# Refining a nanobody against an archaeal addiction module protein

A tryptophan sits on a helix of the target, an addiction module protein from an archaeon, with methionines and an isoleucine just before it and polar and charged residues just after. This mixed surface is the site for our binder, a nanobody.

Target sequence: MNKKIRVQDVFKSDLIPPNEINIMEMWLNSRVEKLEKLSDEKLKTLGERDKYSPDSKLAREILYRRNQK

Starting nanobody: DVQLVESGGGLVQAGGSLRLSCAASGFTFSDNQMYWGRQAPGKGREWVSGISASGRFTAYASSVKGRFTISRDNAKNTLYLQMNNLKPEDTALYYCVKLRNDYYPFSYLDDRYAYWGQGTQVTVSS

Predicted starting complex, target first:
């Protein structure tokens, strides 16, 4: 996955302090780099674990993007 | 034990440059996002810059964007901050930062949520 994940892809951006959006977006993409190494099965398990946690949301987003091909 | 040792600070004239280094140990550096933070006299801590584990993604506070460049050398377990066109308002104690448990702490810039080094002083005279 080469495209940067945006804060709005995972969270409602109007709930994030505007002065932190750039730093938070870098943090999100650093999490994505770790999670992209997981198999589809592990991502599915993680994505189903918790509706609201950042890692579960990211796992669902990674699977979604993998299946767009 | 997580250790973060900053160096490269000093006294510099406005318009000058400095390069900060942070030697990291006690964790797998290449698996971890890293940050620079700073604290000016009489102010709270603030984020300066961040970099992803691979170095592929970087971010900067608006006040330093275009003047500062974050980088890392994962083979050397070292984080860098190149600071150009320094201004008196850049005067601060600069910290190398590693998040505890990889969670973004938002406004909680203290030792509860991250490891902060001891800092390196940057003083920019006009």
């Amino acid at each position: 996955m080469n495209k940067k994940i945006r804060v709005q892809d995972v969270f409602k951006s109007d709930l994030i302090p505007p002065n932190e959006i750039n730093i938070m977006e870098m943090w999100l993409n650093s999490r994505v780099e770790k999670l992209e190494k997981l198999s589809d099965e592990k991502l599915k398990t993680l994505g189903e674990r918790d509706k609201y946690s950042p890692d579960s949301k990211l796992a669902r987003e990674i699977l979604y993007r993998r299946n767009q091909k | 034990d997580v250790q973060l040792v900053e160096s490269g600070g000093g006294l510099v004239q406005a318009g000058g440059s400095l390069r900060l280094s942070c030697a990291a140990s006690g964790f797998t550096f290449s698996d971890n996002q890293m940050y620079w933070g700073r604290q000016a006299p009489g102010k709270g801590r603030e984020w300066v810059s961040g970099i992803s584990a691979s170095g592929r993604f970087t971010a900067y506070a608006s006040s330093v964007k275009g003047r500062f460049t974050i980088s890392r050398d994962n083979a050397k377990n070292t984080l860098y901050l190149q600071m150009n066109n320094l201004k008196p308002e850049d005067t601060a104690l600069y910290y190398c930062v590693k998040l505890r448990n990889d969670y973004y702490p938002f406004s909680y810039l203290d030792d509860r949520y991250a490891y902060w080094g001891q800092g390196t002083q940057v003083t920019v005279s006009s």

All structures and changes in binding here are computed predictions, not laboratory measurements. Each variant is made from the best design so far, called the template. Numbering runs sequentially along each chain rather than by an antibody scheme, and CDR1, CDR2 and CDR3 are the nanobody's recognition loops.

## 1. Gly50→Asn

Versus the template, the Gly50→Asn variant is probably a far weaker binder. Gly50, in CDR2, only grazes the target's Ile23 and Met26, and with asparagine there the nanobody has no reliably predicted placement. Glycine has no side chain, so a polar amide may be crowding this hydrophobic patch. Gly50 stays.

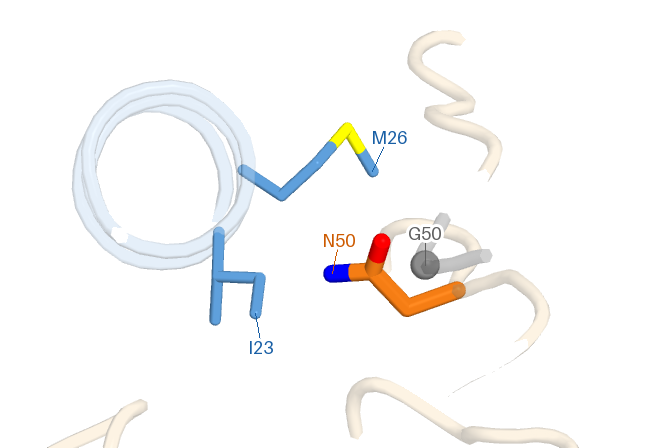
Gly50→Asn beside target Ile23 and Met26, with the old side chain gray, the new one orange and target residues blue. These views use one predicted model apiece and draw its polar contacts as dashes; a bond that most other predictions lack is treated as absent in the text.

## 2. Phe57→Leu

The Phe57→Leu change is predicted to hurt binding. In CDR2, Phe57 rests against the target's Lys4, Asn29 and Glu33, whereas the leucine variant cannot be positioned with confidence. Even polar side chains have carbon stems, and a flat ring may cover them better than branched leucine does. The template is unchanged.

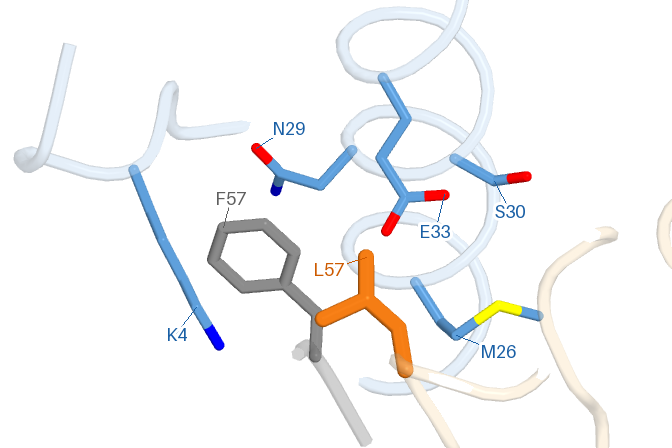
Phe57→Leu among target Lys4, Met26, Asn29, Ser30 and Glu33.

## 3. Ser52→Tyr

When Ser52→Tyr is applied, contact with the target should weaken sharply. The small Ser52 of CDR2 lies against the target's Ser30, and with tyrosine the arrangement of the complex becomes uncertain. There is probably too little room for a ring so close to the helix, and serine is retained.

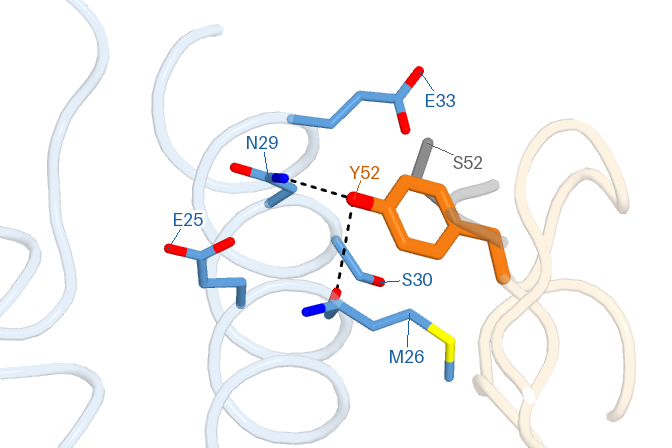
Ser52→Tyr near target Glu25, Met26, Asn29, Ser30 and Glu33.

## 4. Phe106→Trp

Versus the template, the Phe106→Trp variant is probably about as good a binder. Phe106, in CDR3, leans on the target's Met24, while tryptophan finds no lasting partner. Binder Ser54 also loses its backbone hydrogen bond to target Glu33, and binder Tyr104 its packing on target Trp27. The contacts do not explain why these losses cost so little. Phe106 remains.

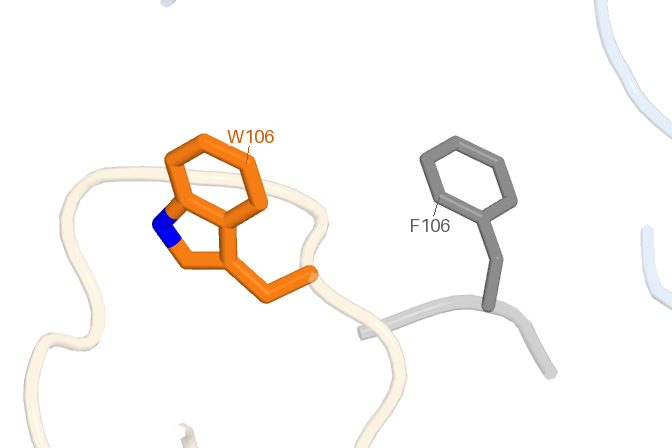
Phe106→Trp, with the old binder laid onto the new pose and no target residue near enough to draw.

## 5. Phe57→Lys

The Phe57→Lys change is predicted to hurt binding badly. The ring that meets the target's Lys4, Asn29 and Glu33 is gone, and no dependable model of the complex emerges. Lysine could in principle pair with that glutamate, but it might also repel target Lys4. Together with leucine's result, this suggests that the ring itself matters, and it stays.

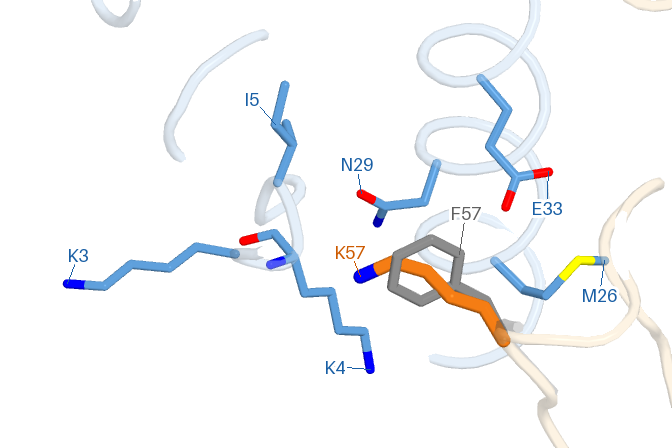
Phe57→Lys laid onto the earlier design's pose, near target Lys3, Lys4, Ile5, Met26, Asn29 and Glu33.

## 6. Tyr104→Phe

When Tyr104→Phe is applied, the hold on the target should persist about unchanged. Tyr104, in CDR3, lies against the target's Met24 and Trp27, while phenylalanine merely brushes Trp27. Neither the hydroxyl nor this exact packing appears essential, but without a gain the template keeps tyrosine.

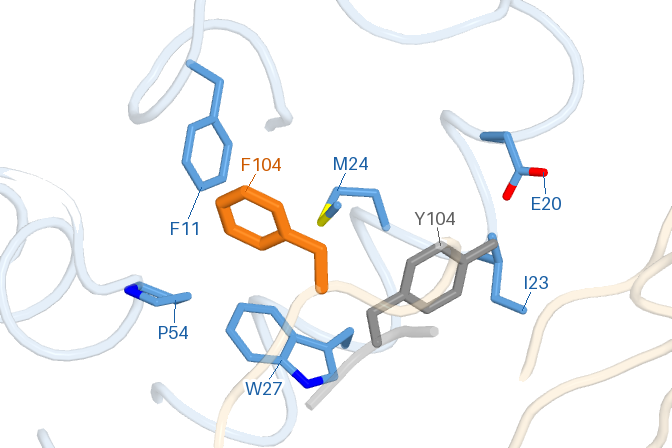
Tyr104→Phe with target Phe11, Glu20, Ile23, Met24, Trp27 and Pro54.

## 7. Tyr103→Arg

Versus the template, the Tyr103→Arg variant is probably the stronger binder. Tyr103, in CDR3, hardly reaches the target's Trp27, whereas arginine settles against target Arg31 and Asp55. Its long side chain and the acidic neighbor may outweigh the repulsion from Arg31. The gain comes although binder Ser54 loses its backbone hydrogen bond to target Glu33 and binder Tyr104 stops packing on Trp27. This variant becomes the template.

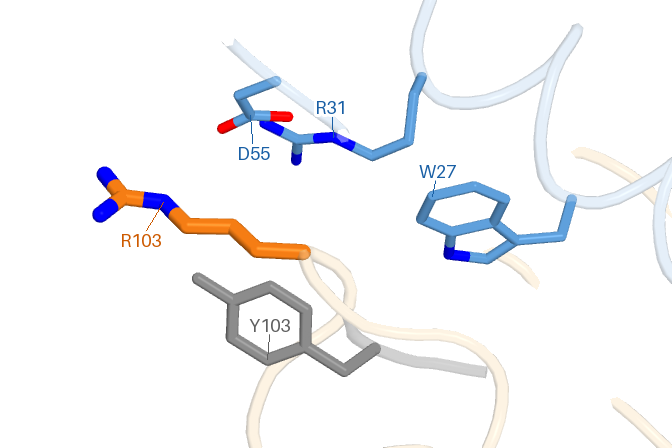
Tyr103→Arg beside target Trp27, Arg31 and Asp55.

## 8. Tyr104→Pro

The Tyr104→Pro change is predicted to hurt binding. Tyr104 now rests on the target's Pro54, and proline extends that packing to target Phe11, Met24 and Trp27. Nearby, binder Pro105 meets target Ile23, while binder Arg103 and Ser107 gain backbone hydrogen bonds to target Trp27 and Glu20, respectively.

However, binder Ala53 loses its backbone hydrogen bond to target Ser30, Phe57 leaves target Lys4, and Asp102 loses a salt bridge to target Lys34. A closer local fit may come at the expense of the wider interface. The replacement is set aside.

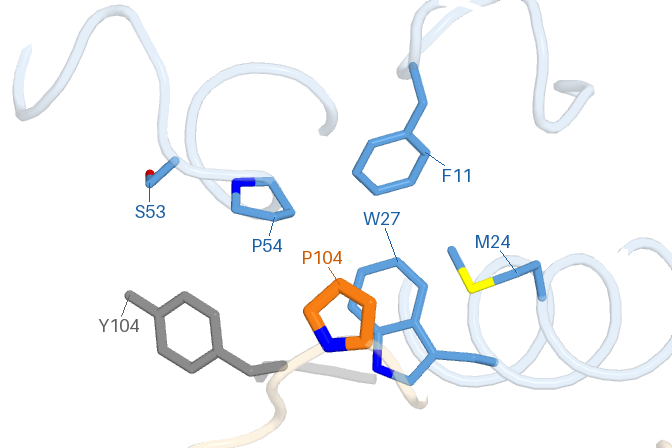
Tyr104→Pro among target Phe11, Met24, Trp27, Ser53 and Pro54.

## 9. Gln33→Glu

When Gln33→Glu is applied, contact with the target should strengthen. Gln33, in CDR1, lies against the target's Trp27 and Ser30. Glutamate keeps that packing, hydrogen bonds to Ser30, and meets target Arg31 in a salt bridge. It probably helps by adding a complementary charge with almost no change of shape.

Binder Asp102 also gains hydrogen bonds to target Ser53 and the backbone of target Asp55, though it nears the latter's negative charge and loses a backbone bond to Trp27. Binder Phe57 slips away from target Lys4 and Glu33. The glutamate joins Arg103 in the template.

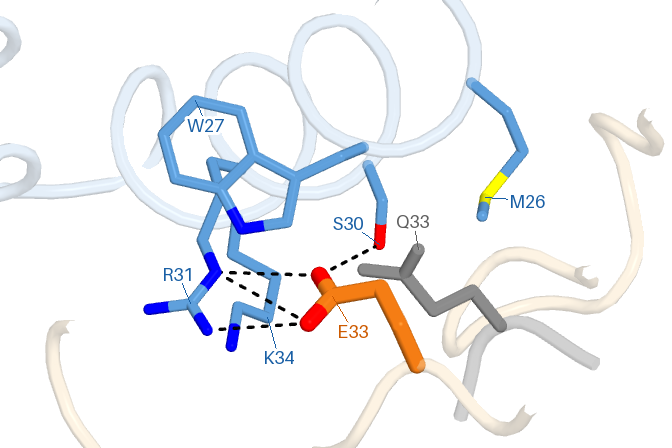
Gln33→Glu with target Met26, Trp27, Ser30, Arg31 and Lys34.

## 10. Phe57→Val and Ser107→Tyr

Versus the template, the variant with Phe57→Val and Ser107→Tyr is probably the weaker binder. Phe57 now covers the target's Met26 and Asn29, and the shorter valine reaches only Met26. Position 107, in CDR3, has no consistent contact before or after. Losing the ring at 57 is the likelier cause, given the earlier results there, but the two effects are not separated. Neither replacement is kept.

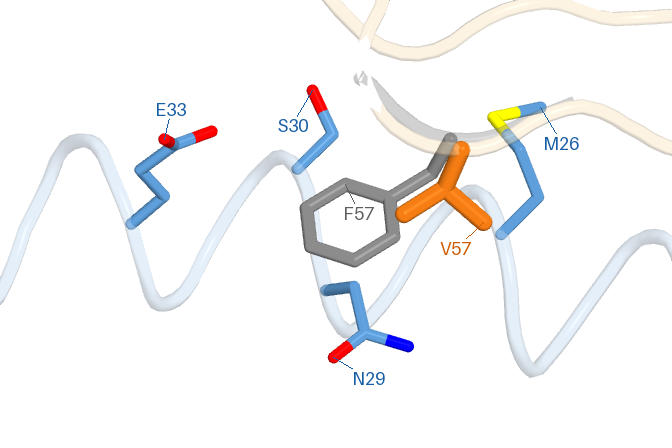
Phe57→Val near target Met26, Asn29, Ser30 and Glu33.

## 11. Asn101→Gly and Tyr104→Pro

The combined Asn101→Gly and Tyr104→Pro change is predicted to help binding. In CDR3, Asn101 has no stable target contact, and glycine only skims target Arg31. Tyr104 lies against the target's Phe11, Trp27 and Pro54, and proline exchanges Pro54 for Met24. Binder Glu33 loses its packing on Arg31, and binder Asp102 its hydrogen bond to target Ser53.

The same proline fares poorly in variant 8, so context matters. Flexible glycine may let the loop accommodate rigid proline, but the binder has also acquired Glu33 since then. Both replacements enter the template and share the credit.

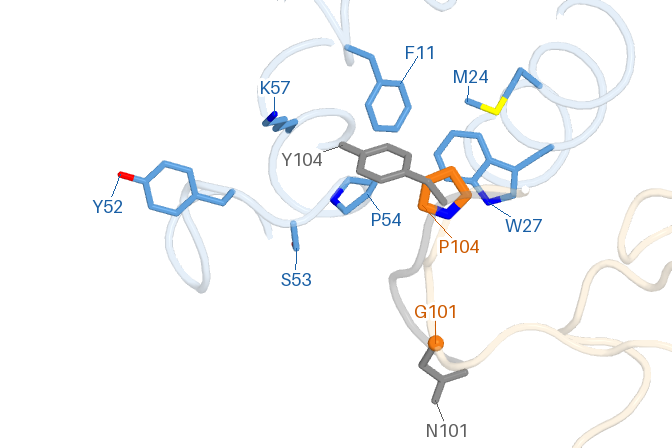
Asn101→Gly and Tyr104→Pro with target residues including Phe11, Met24, Trp27 and Pro54.

## 12. Tyr108→Leu

When Tyr108→Leu is applied, binding should persist at about the same strength. Tyr108, in CDR3, grazes the target's Glu20, and leucine touches target Ile23 just as lightly, suggesting a peripheral position. Binder Glu33 loses a salt bridge to target Lys34, and framework Trp47 its packing on target Asn22, at no evident cost. Tyr108 stays.

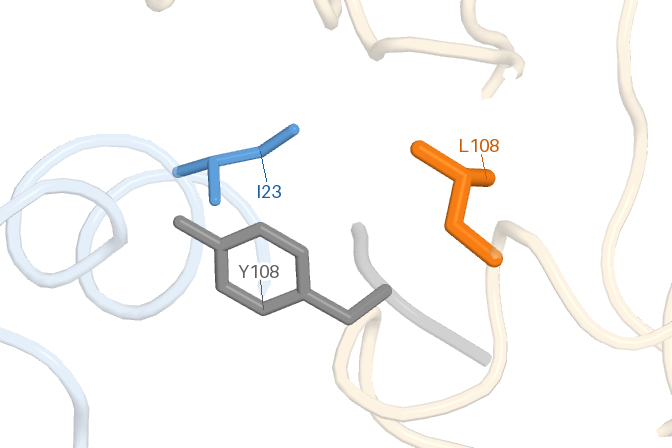
Tyr108→Leu near target Ile23, with the old binder laid onto the new pose.

## 13. Ile51→Leu

Versus the template, the Ile51→Leu variant is probably an equally good binder, or close to it. Either side chain at this CDR2 position makes only glancing contact with the target's Met26. Exchanging hydrophobic isomers likely changes little that the target encounters, and isoleucine is retained.

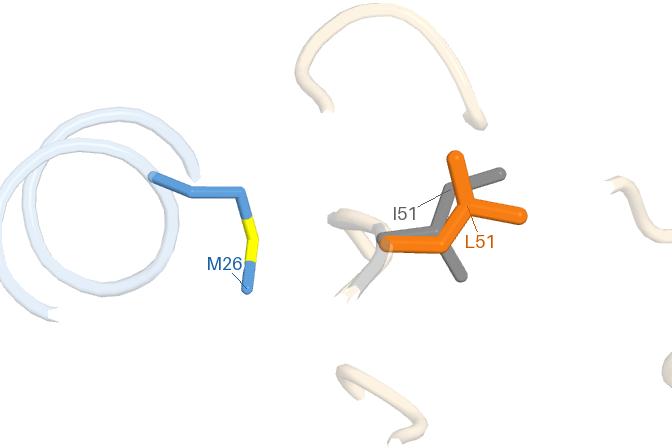
Ile51→Leu beside target Met26.

## 14. Asp31→Tyr and Tyr108→Arg

The combined Asp31→Tyr and Tyr108→Arg change is expected to be roughly neutral for binding. Position 31, in CDR1, keeps its backbone hydrogen bond to the target's Lys34, a kind of bond that need not depend on the side chain. Arg108 gives up tyrosine's faint contact with target Glu20. In the binder's framework, Trp47 loses its packing on target Asn22, and Tyr60 its backbone hydrogen bond to that residue. The template stands.

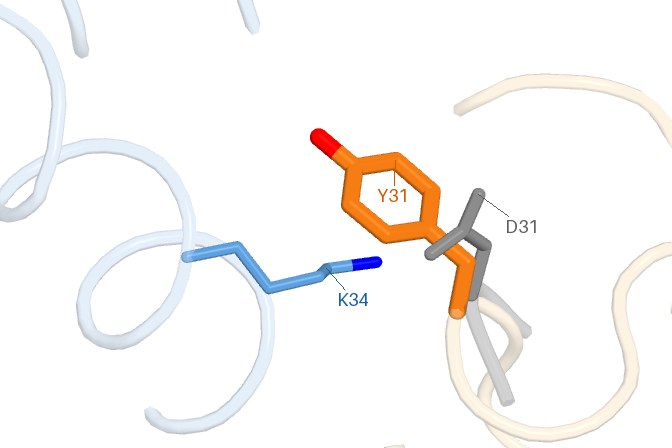
Asp31→Tyr beside target Lys34.

## 15. Arg100→Lys

When Arg100→Lys is applied, the hold on the target should remain much the same. Neither residue at this CDR3 position engages the target consistently, and the positive charge is preserved, which may explain the tolerance. Binder Trp47 again parts from target Asn22. Arg100 is kept.

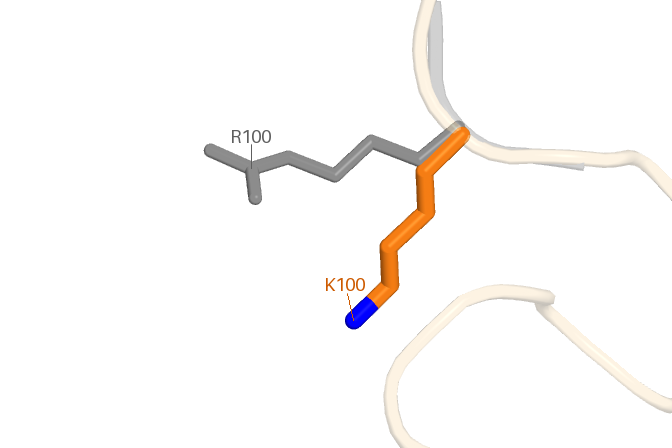
Arg100→Lys, with no target residue close enough to show.

## 16. Gly101→Asn and Tyr108→Asp

Versus the template, the variant with Gly101→Asn and Tyr108→Asp is probably the weaker binder. The two positions lose their light touches on target Arg31 and Glu20, respectively. Binder Asp102 also leaves target Pro54, and Trp47 leaves target Asn22.

Asparagine at 101 again accompanies Pro104, as in variant 8, which fits the idea that this proline needs the glycine. Yet aspartate at 108 could also be repelled by Glu20, so the cause remains open. Both replacements are dropped.

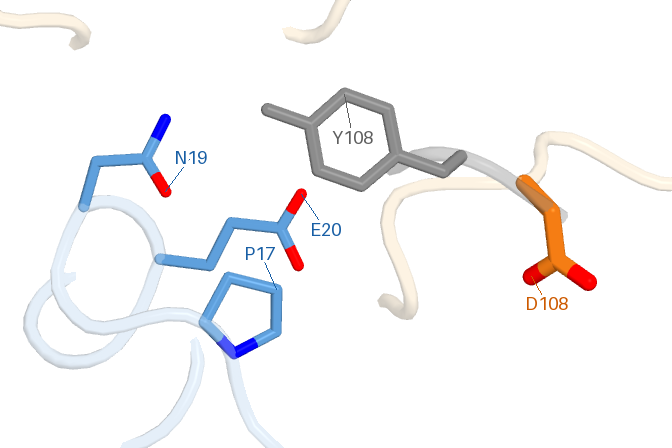
Tyr108→Asp near target Pro17, Asn19 and Glu20.

## 17. Ser54→Ala and Thr58→Ile

The combined Ser54→Ala and Thr58→Ile change in CDR2 is predicted to hurt binding. Ser54 hydrogen bonds to the target's Glu33, which alanine, lacking a hydroxyl, only brushes. Position 58 skims target Met26 either way. The binder's own Glu33 loses its salt bridge to target Lys34, and Trp47 its packing on target Asn22 and Ile23. The missing hydrogen bond is a plausible cause, though it is not tested alone. The template is unchanged.

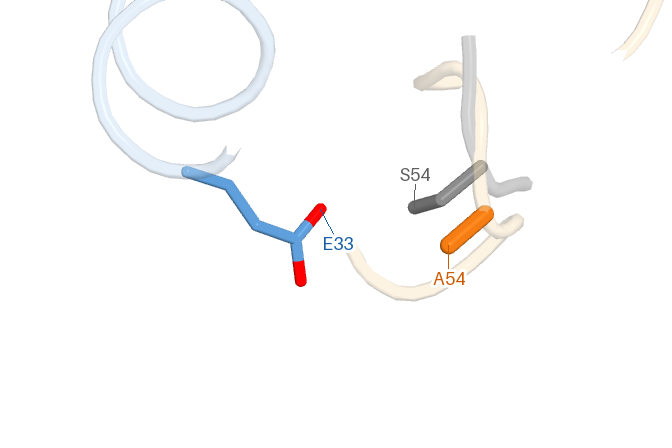
Ser54→Ala beside target Glu33.

## 18. Phe106→Arg

When Phe106→Arg is applied, binding should persist about unchanged. In this template Phe106 scarcely reaches the target's Glu20, and arginine makes only slight contacts with target Leu15, Ile16, Glu20 and Met24. Since tryptophan is also tolerated here, this side chain seems to contribute little. Phe106 stays.

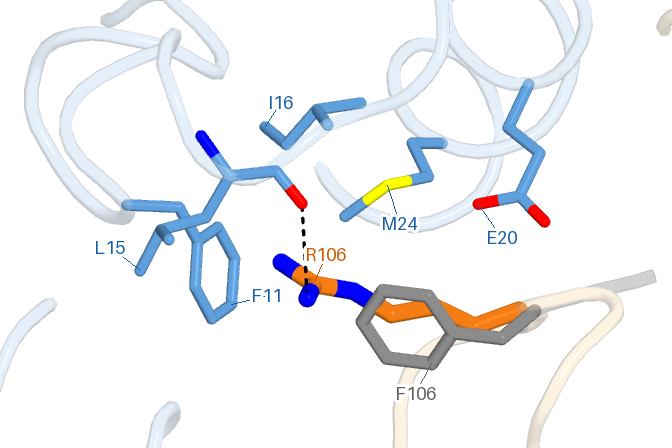
Phe106→Arg among target Phe11, Leu15, Ile16, Glu20 and Met24.

## The resulting design

The best design is variant 11, which carries Gln33→Glu, Asn101→Gly, Tyr103→Arg and Tyr104→Pro. It is predicted to bind far better than the starting nanobody, although confidence in its modelled interface is only moderate.

Final nanobody: DVQLVESGGGLVQAGGSLRLSCAASGFTFSDNEMYWGRQAPGKGREWVSGISASGRFTAYASSVKGRFTISRDNAKNTLYLQMNNLKPEDTALYYCVKLRGDRPPFSYLDDRYAYWGQGTQVTVSS

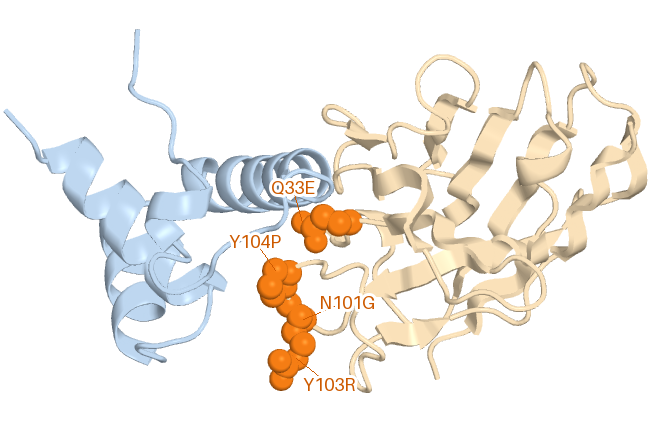
The whole final complex, with the target pale blue, the binder pale orange and the side chains that differ from the start as orange spheres.

## What this target wants from a binder

Around the target's Trp27, the predictions favor compact nonpolar packing with complementary charge alongside. Binder Pro104 and Pro105 cover target Trp27 and Met24, and between them reach Phe11 and Ile23. An acidic side chain at binder position 33 pairs with target Arg31 and Lys34 and hydrogen bonds to Ser30. Arginine is preferred to tyrosine at 103, although its final contact is a backbone hydrogen bond to Trp27. Proline at 104 is favored only in designs that also have Gly101, so the two are best kept together.

In CDR2, the predictions favor small residues at 50 and 52, an aromatic ring at 57 against target Asn29 and Glu33, and probably a hydroxyl at 54 to bond with that glutamate. Binder Tyr35, Trp47 and Ala59 together cover the target's Ile23 and Met26, though no variant tests them.

The predictions argue against added bulk at binder positions 50 and 52, aliphatic or basic side chains at 57, and possibly an acid at 108. The other replacements tried at 31, 51, 100, 106 and 108 leave expected binding about level, so these positions appear to offer some freedom but little gain.